The target is ferrous iron transport protein A, a bacterial protein, and the binder is a nanobody. The starting design has no reliably predicted way of sitting on the target. All structures and binding effects here come from computation and would need experiments to confirm them.

Target sequence: MLRPLSDLKSGERGIVRELQGGRRLAARLAGLGLTPGALVGVVHNYGRGPLTVAVLHTRVALGLGQAARVLVETTEAER

Starting nanobody: EVQLVESGGGVVQPGGSLRLSCVASRINIGDNVMAWYRQTPGNQRDWLATINDDGDIVYADSVKGRFTVSRDNAKNTVYLQMNSLRPEDTALYYCRDMNRGYWGQGTLVTVSS

Folding the sequences together gives this model.
């Protein structure tokens, strides 16, 4: 199921499938490791303000608008 | 402080259309990432579409081709045009300011068979 990264709850993980939006933002996110095929985990998502994600053993803060442009594939299962 | 007010919901027959509005205050919608969501009882809010501050729009697959987002910066209003409505589109529809995470109060859409 494709979902915006901004909609994942704390502790959820997904595989990056698509980066939407302008080339500058896509290039910046790719430079942080948010590229198609990458595993990303949400460390903190409070529903308002920035969320913190883990990618390549690094924590990155993203604005909700930036995270909304990252489409991830998630599985419903897995506790 | 930031206030988002959705309107335009109502009861419509399957196959019908509705246009929802989201009027914002204390922010300029043209400078913010705005989104539409919907929620059915007992479920999480589902993302439907985002309009970015540069005007680019992204839709969820479930509504692509049936729903269209637009905005009117002069009226500080974001719209959701919903066509070919189905009973499963029955939900409470929310507008959201993605930059700060604020939600509107929601407007109810009922598609009765």
């Amino acid at each position: 199921m494709l979902r915006p990264l901004s909609d994942l709850k704390s502790g959820e993980r997904g595989i990056v499938r698509e980066l939407q939006g302008g080339r500058r933002l896509a290039a910046r996110l790719a430079g942080l490791g948010l590229t198609p095929g990458a595993l990303v985990g949400v460390v903190h998502n409070y529903g308002r303000g920035p969320l913190t994600v883990a990618v390549l053993h690094t924590r990155v803060a993203l604005g909700l608008g930036q995270a909304a442009r990252v489409l991830v594939e998630t599985t419903e299962a897995e506790r | 402080e930031v206030q988002l007010v959705e309107s335009g919901g109502g009861v419509v027959q399957p196959g019908g259309s509705l246009r929802l509005s989201c009027v914002a205050s204390r922010i300029n919608i043209g400078d913010n990432v705005m989104a539409w969501y919907r929620q059915t009882p007992g479920n999480q809010r589902d993302w439907l579409a985002t309009i970015n501050d540069d005007g680019d729009i992204v839709y969820a697959d479930s509504v692509k081709g049936r729903f269209t987002v637009s905005r009117d910066n002069a009226k500080n209003t974001v719209y959701l045009q919903m066509n070919s409505l189905r009973p499963e589109d029955t939900a409470l529809y929310y507008c959201r300011d993605m930059n700060r995470g604020y939600w509107g109060q929601g407007t109810l859409v009922t598609v009765s068979s």

Residues are numbered sequentially along each chain, without an antibody numbering scheme. Substitutions are always in the binder, and each candidate is built on the running best and compared with it.

Is I29V+V58K predicted to strengthen or weaken the complex with the target?

Result: It is predicted to strengthen it and becomes the running best. The binder now has a defined pose, in which K58 of CDR2 forms a salt bridge with target E18 and rests against target Q20 and L71. Lysine suits such a spot because its long hydrocarbon stem can pack while its charged tip reaches an acid. V29, in CDR1, makes no consistent target contact. K58 is thus the likelier contributor, though neither substitution is tested alone.

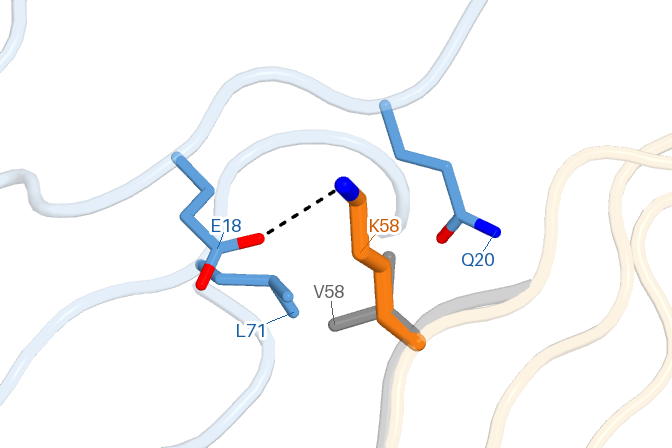
V58K beside target E18, Q20 and L71, with the earlier binder overlaid on the new pose, the old side chain in gray, the new one in orange and target residues in blue. Here and below, any dashes link polar atoms that lie close in one sampled model; the description keeps to bonds found in a majority of the models.

Might the V33L variant be expected to bind the target more poorly?

Result: No; it should bind far better, and V33L is carried forward. In CDR1, V33 leans only on target R69, whereas L33 reaches both A68 and R69 on that helix. Leucine is a carbon longer and branches farther from the backbone, which probably helps it cover the alanine's methyl group and the arginine's stem. The gain comes even though binder D56 loses its packing against target Q20.

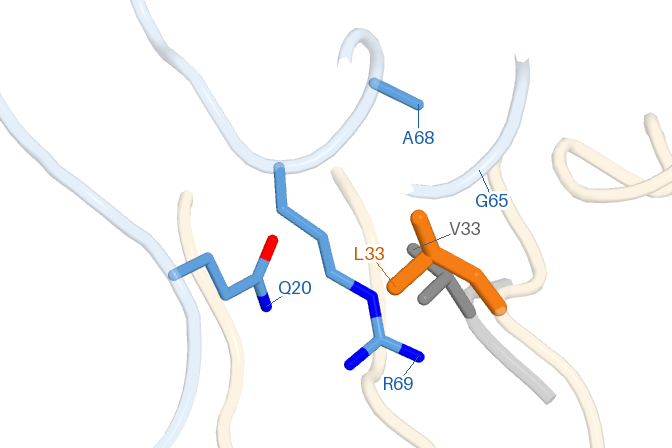
V33L with target Q20, G65, A68 and R69.

How would N52R change the binder's predicted engagement with the target?

Result: It weakens engagement greatly and is dropped. N52, in CDR2, lies against target Q20 and hydrogen-bonds to target R69. R52 touches Q20 and G21 in the target's loop but loses that bond. A long, positive side chain may be too bulky here, and it may also be repelled by the nearby R69.

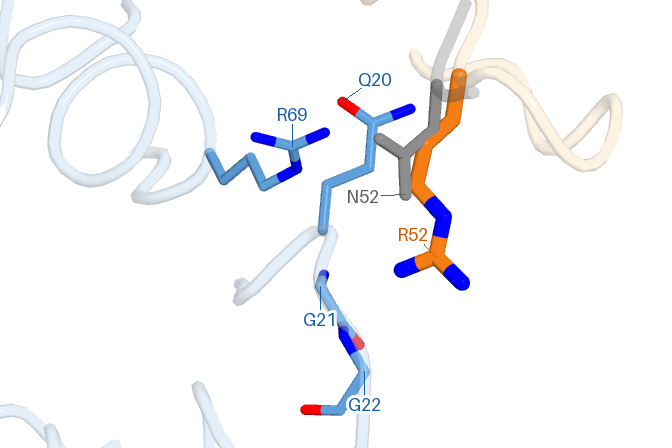
N52R with target Q20, G21, G22 and R69.

Does L33Y+N52G strengthen or weaken the modelled complex?

Result: It weakens it greatly, and the running best stands. Y33 packs against target Q20, G21 and R69, and hydrogen-bonds to R69 and to the backbone of Q20 and G21, but it gives up leucine's contact with target A68. G52 only grazes Q20 and cannot make asparagine's bond to R69, while binder T50 stops packing against Q20. New hydrogen bonds evidently do not guarantee a better prediction. This pair alone cannot show which substitution is responsible.

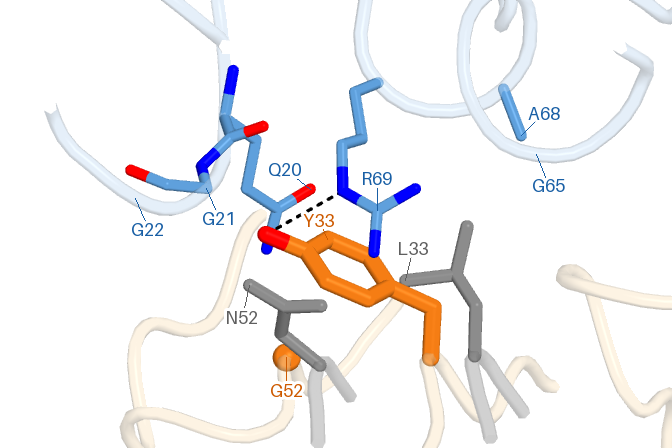
L33Y+N52G with target Q20, G21, G22, G65, A68 and R69.

Might L33I+M98I be expected to bind more poorly?

Result: Yes, much poorer binding is expected, and both substitutions are discarded. In the running best, L33 covers target A68 and R69, and M98 of CDR3 covers target P4 and A68. With isoleucine at both positions, the binder no longer settles into a dependable pose. Isoleucine is also hydrophobic, but it branches next to the backbone, so the problem may be shape at either site or both.

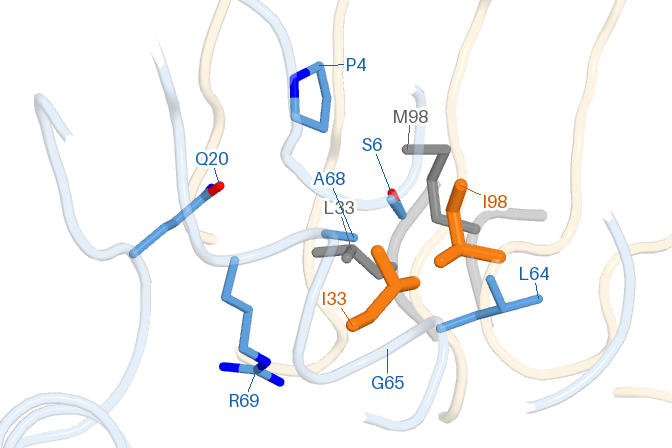
L33I+M98I with target P4, S6, L64, G65, A68 and R69.

How would R100L change the predicted engagement?

Result: It leaves engagement about the same and is not adopted. At this CDR3 position, arginine and leucine alike only brush target L64. Trading a charge for a hydrophobic group probably matters little because the side chain is at the rim of the interface.

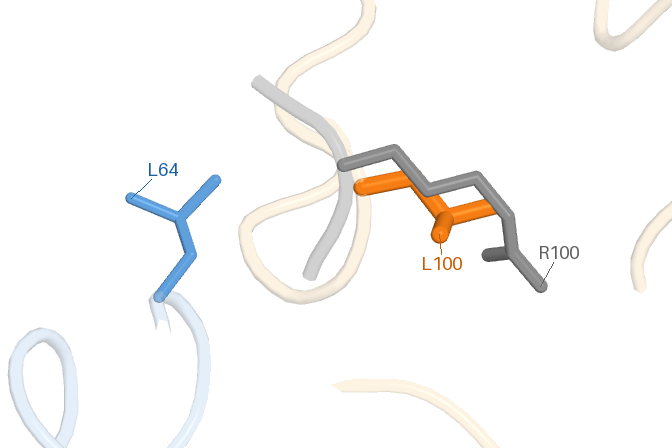
R100L near target L64.

Is L33N+R96K predicted to strengthen or weaken the complex?

Result: It is predicted to weaken it greatly, so the running best is unchanged. N33 hydrogen-bonds to target R69 but loses leucine's packing on A68 and R69. Binder N52 also switches its hydrogen bond from R69 to the backbone of target Q20. In CDR3, K96 keeps the salt bridge that R96 makes with target D7. The lost hydrophobic cover at position 33 is the more obvious suspect, although lysine may also be a poorer substitute than the surviving bridge suggests.

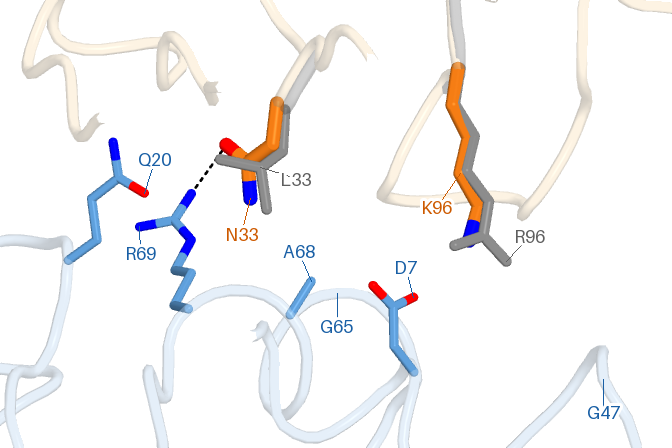
L33N+R96K with target D7, Q20, G65, A68 and R69.

Might the N52H+N99S variant be expected to bind more poorly?

Result: Yes, far poorer binding is expected, and it is set aside. H52 retains asparagine's contact with target Q20 and its hydrogen bond to target R69, and adds packing against G21 and R69. In CDR3, N99 lightly touches target L64, G65 and R69, while S99 skims only L64 and G65. These contacts do not explain so large a loss. Crowding by the histidine ring would fit the arginine result at position 52, but N99S cannot be excluded.

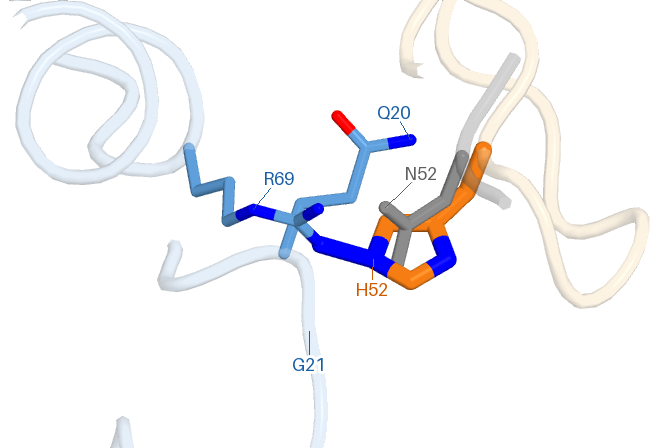
N52H with target Q20, G21 and R69.

How would N52G on its own change the predicted engagement?

Result: It strengthens engagement and joins the running best. Glycine gives up asparagine's packing on target Q20 and its hydrogen bond to target R69, keeping only a faint touch on Q20, so the contacts do not account for the gain. Removing the side chain may relieve crowding or let CDR2 bend more comfortably, which would fit the poor showing of the candidates with arginine or histidine here. Since N52G helps alone, the loss with L33Y+N52G now points to the tyrosine, at least in that combination.

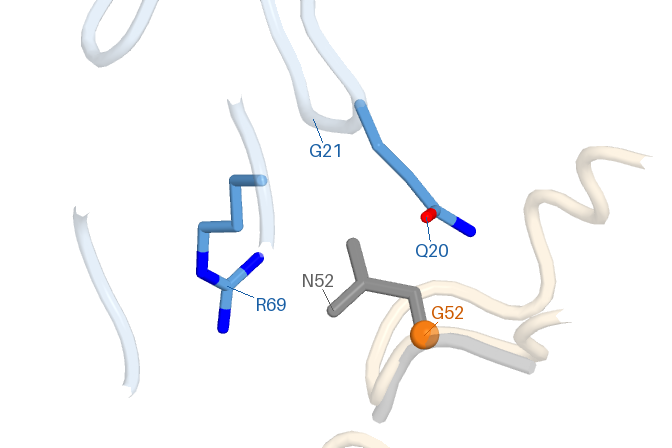
N52G with target Q20, G21 and R69.

Does N99D strengthen or weaken the computed complex?

Result: It does neither to any clear degree and is not kept. N99 just skims target L64 and G65, whereas D99 forms a salt bridge with target R69. Binder T50 also exchanges a backbone hydrogen bond with target Q20 for another hydrogen bond to the same residue. A salt bridge can bring little net benefit when both charges must give up contact with water, and that may be the case here.

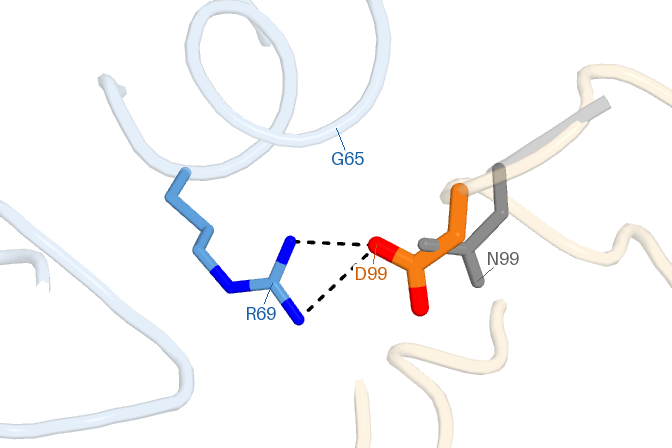
N99D with target G65 and R69.

Might K58N+M98V be expected to bind more poorly?

Result: Yes, much poorer binding is expected, and the running best stays. K58 pairs with target E18 and lies along Q20 and L71, and M98 lies against target P4 and A68. After the substitutions, no reliable pose is found. Asparagine lacks lysine's charge and reach, and valine is shorter and stiffer than methionine. Either change, or both, could undo the fit.

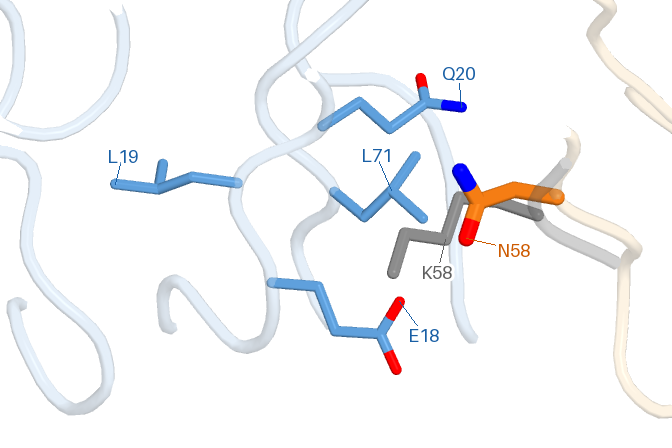
K58N with target E18, L19, Q20 and L71.

How would I51L change the predicted engagement?

Result: It leaves engagement essentially unchanged and is not taken up. Both residues make only glancing contact with target Q20. The side chain at this CDR2 position usually points into a nanobody's own core, which may be why the interface hardly registers the swap.

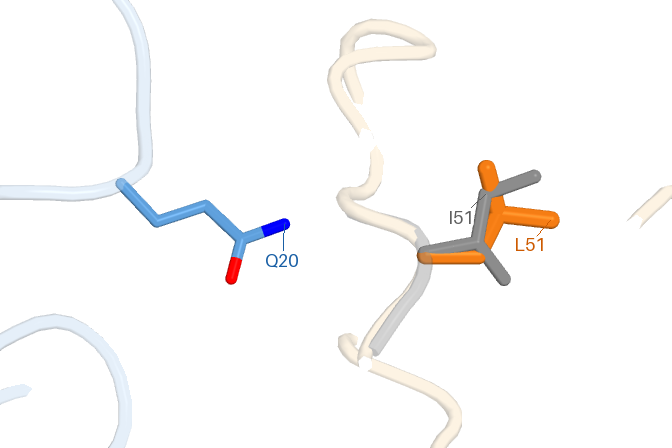
I51L near target Q20.

Is Y59F predicted to strengthen or weaken the complex?

Result: Neither; the prediction is about the same, and Y59 stays. In CDR2, tyrosine and phenylalanine both have only marginal contact with target L2. The substitution removes a hydroxyl group that makes no hydrogen bond to the target, so there seems little to lose.

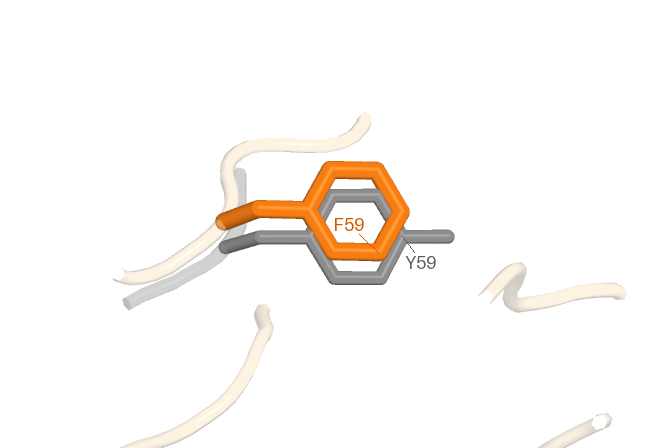
Y59F, with no target residue near enough to be drawn.

Might the D54N+R100K variant be expected to bind more poorly?

Result: No; binding should be similar, and the running best is retained. N54 in CDR2 grazes target G21 and G22 just as D54 does, and K100 grazes target L64 just as R100 does. Binder D56 gains hydrogen bonds to target Q20 and the backbone of G21, without a clear benefit. Both substituted positions appear peripheral.

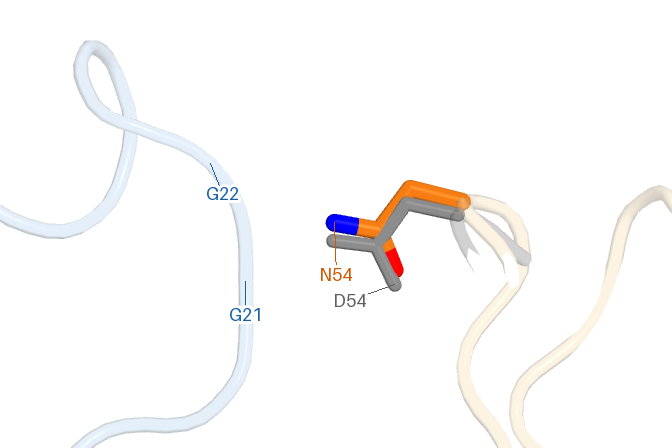
D54N near target G21 and G22.

How would D54S+M98L change the predicted engagement?

Result: It leaves engagement much as it is, and neither substitution is carried forward. S54 keeps the light touch on target G21 and G22. L98 still packs against target A68 but loses methionine's contact with P4, while binder D56 gains a hydrogen bond to the backbone of G21. Leucine thus seems acceptable at position 98. Isoleucine and valine, which branch closer to the backbone, appear there only in candidates that lose their pose, though each comes with another substitution.

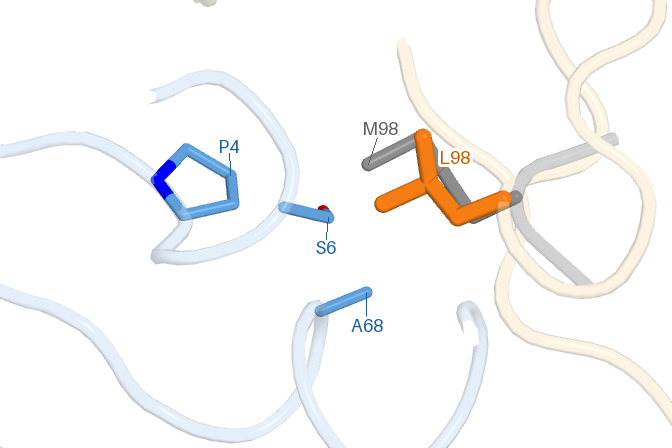
M98L with target P4, S6 and A68.

Does I51M strengthen or weaken the modelled complex?

Result: It does neither, and I51 remains. Like isoleucine and leucine, methionine makes only passing contact with target Q20. The position appears to accept hydrophobic side chains of this size about equally well.

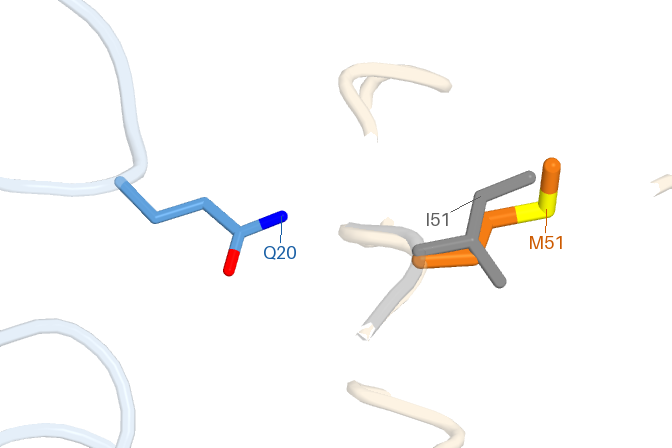
I51M near target Q20.

The best design overall carries I29V+V33L+N52G+V58K. It is predicted to bind far better than the starting design, and its interface is modelled with confidence.

Final nanobody: EVQLVESGGGVVQPGGSLRLSCVASRINVGDNLMAWYRQTPGNQRDWLATIGDDGDIKYADSVKGRFTVSRDNAKNTVYLQMNSLRPEDTALYYCRDMNRGYWGQGTLVTVSS

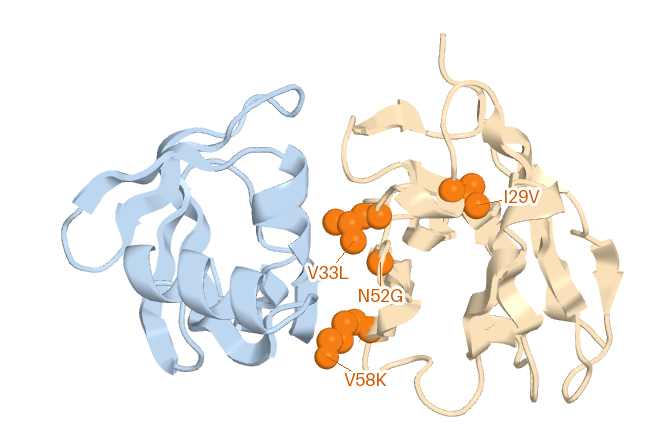
The whole final complex, with the target in pale blue, the binder in pale orange and the side chains that differ from the start as orange spheres.

The predictions favor a binder that combines hydrophobic packing with well-placed charges. Leucine at binder position 33 covers target G65, A68 and R69, while methionine at 98 covers P4 and A68, with leucine apparently a workable alternative there. Lysine at 58 pairs with target E18 and packs along Q20 and L71. Binder R96 forms a salt bridge with target D7, and binder D53 forms one with target R69. Position 52 does best as glycine, with no side chain at all.

Other binder residues support the modelled interface but are never varied. In the framework, W47 lies against target L2, P4 and L71, and Y37 packs against and hydrogen-bonds to target D7. In CDR2, T50 and D56 hold target Q20 through packing and backbone hydrogen bonds.

The predictions disfavor arginine at binder position 52, valine at 33 and, most likely, tyrosine at 33. With less certainty, because the substitutions come in pairs, they warn against histidine at 52, asparagine or isoleucine at 33, valine or isoleucine at 98, and losing the lysine at 58. The substitutions at 51, 54, 59 and 100, like the added salt bridge at 99, offer no clear predicted gain, so fit at the central positions appears to matter more than extra polar contacts.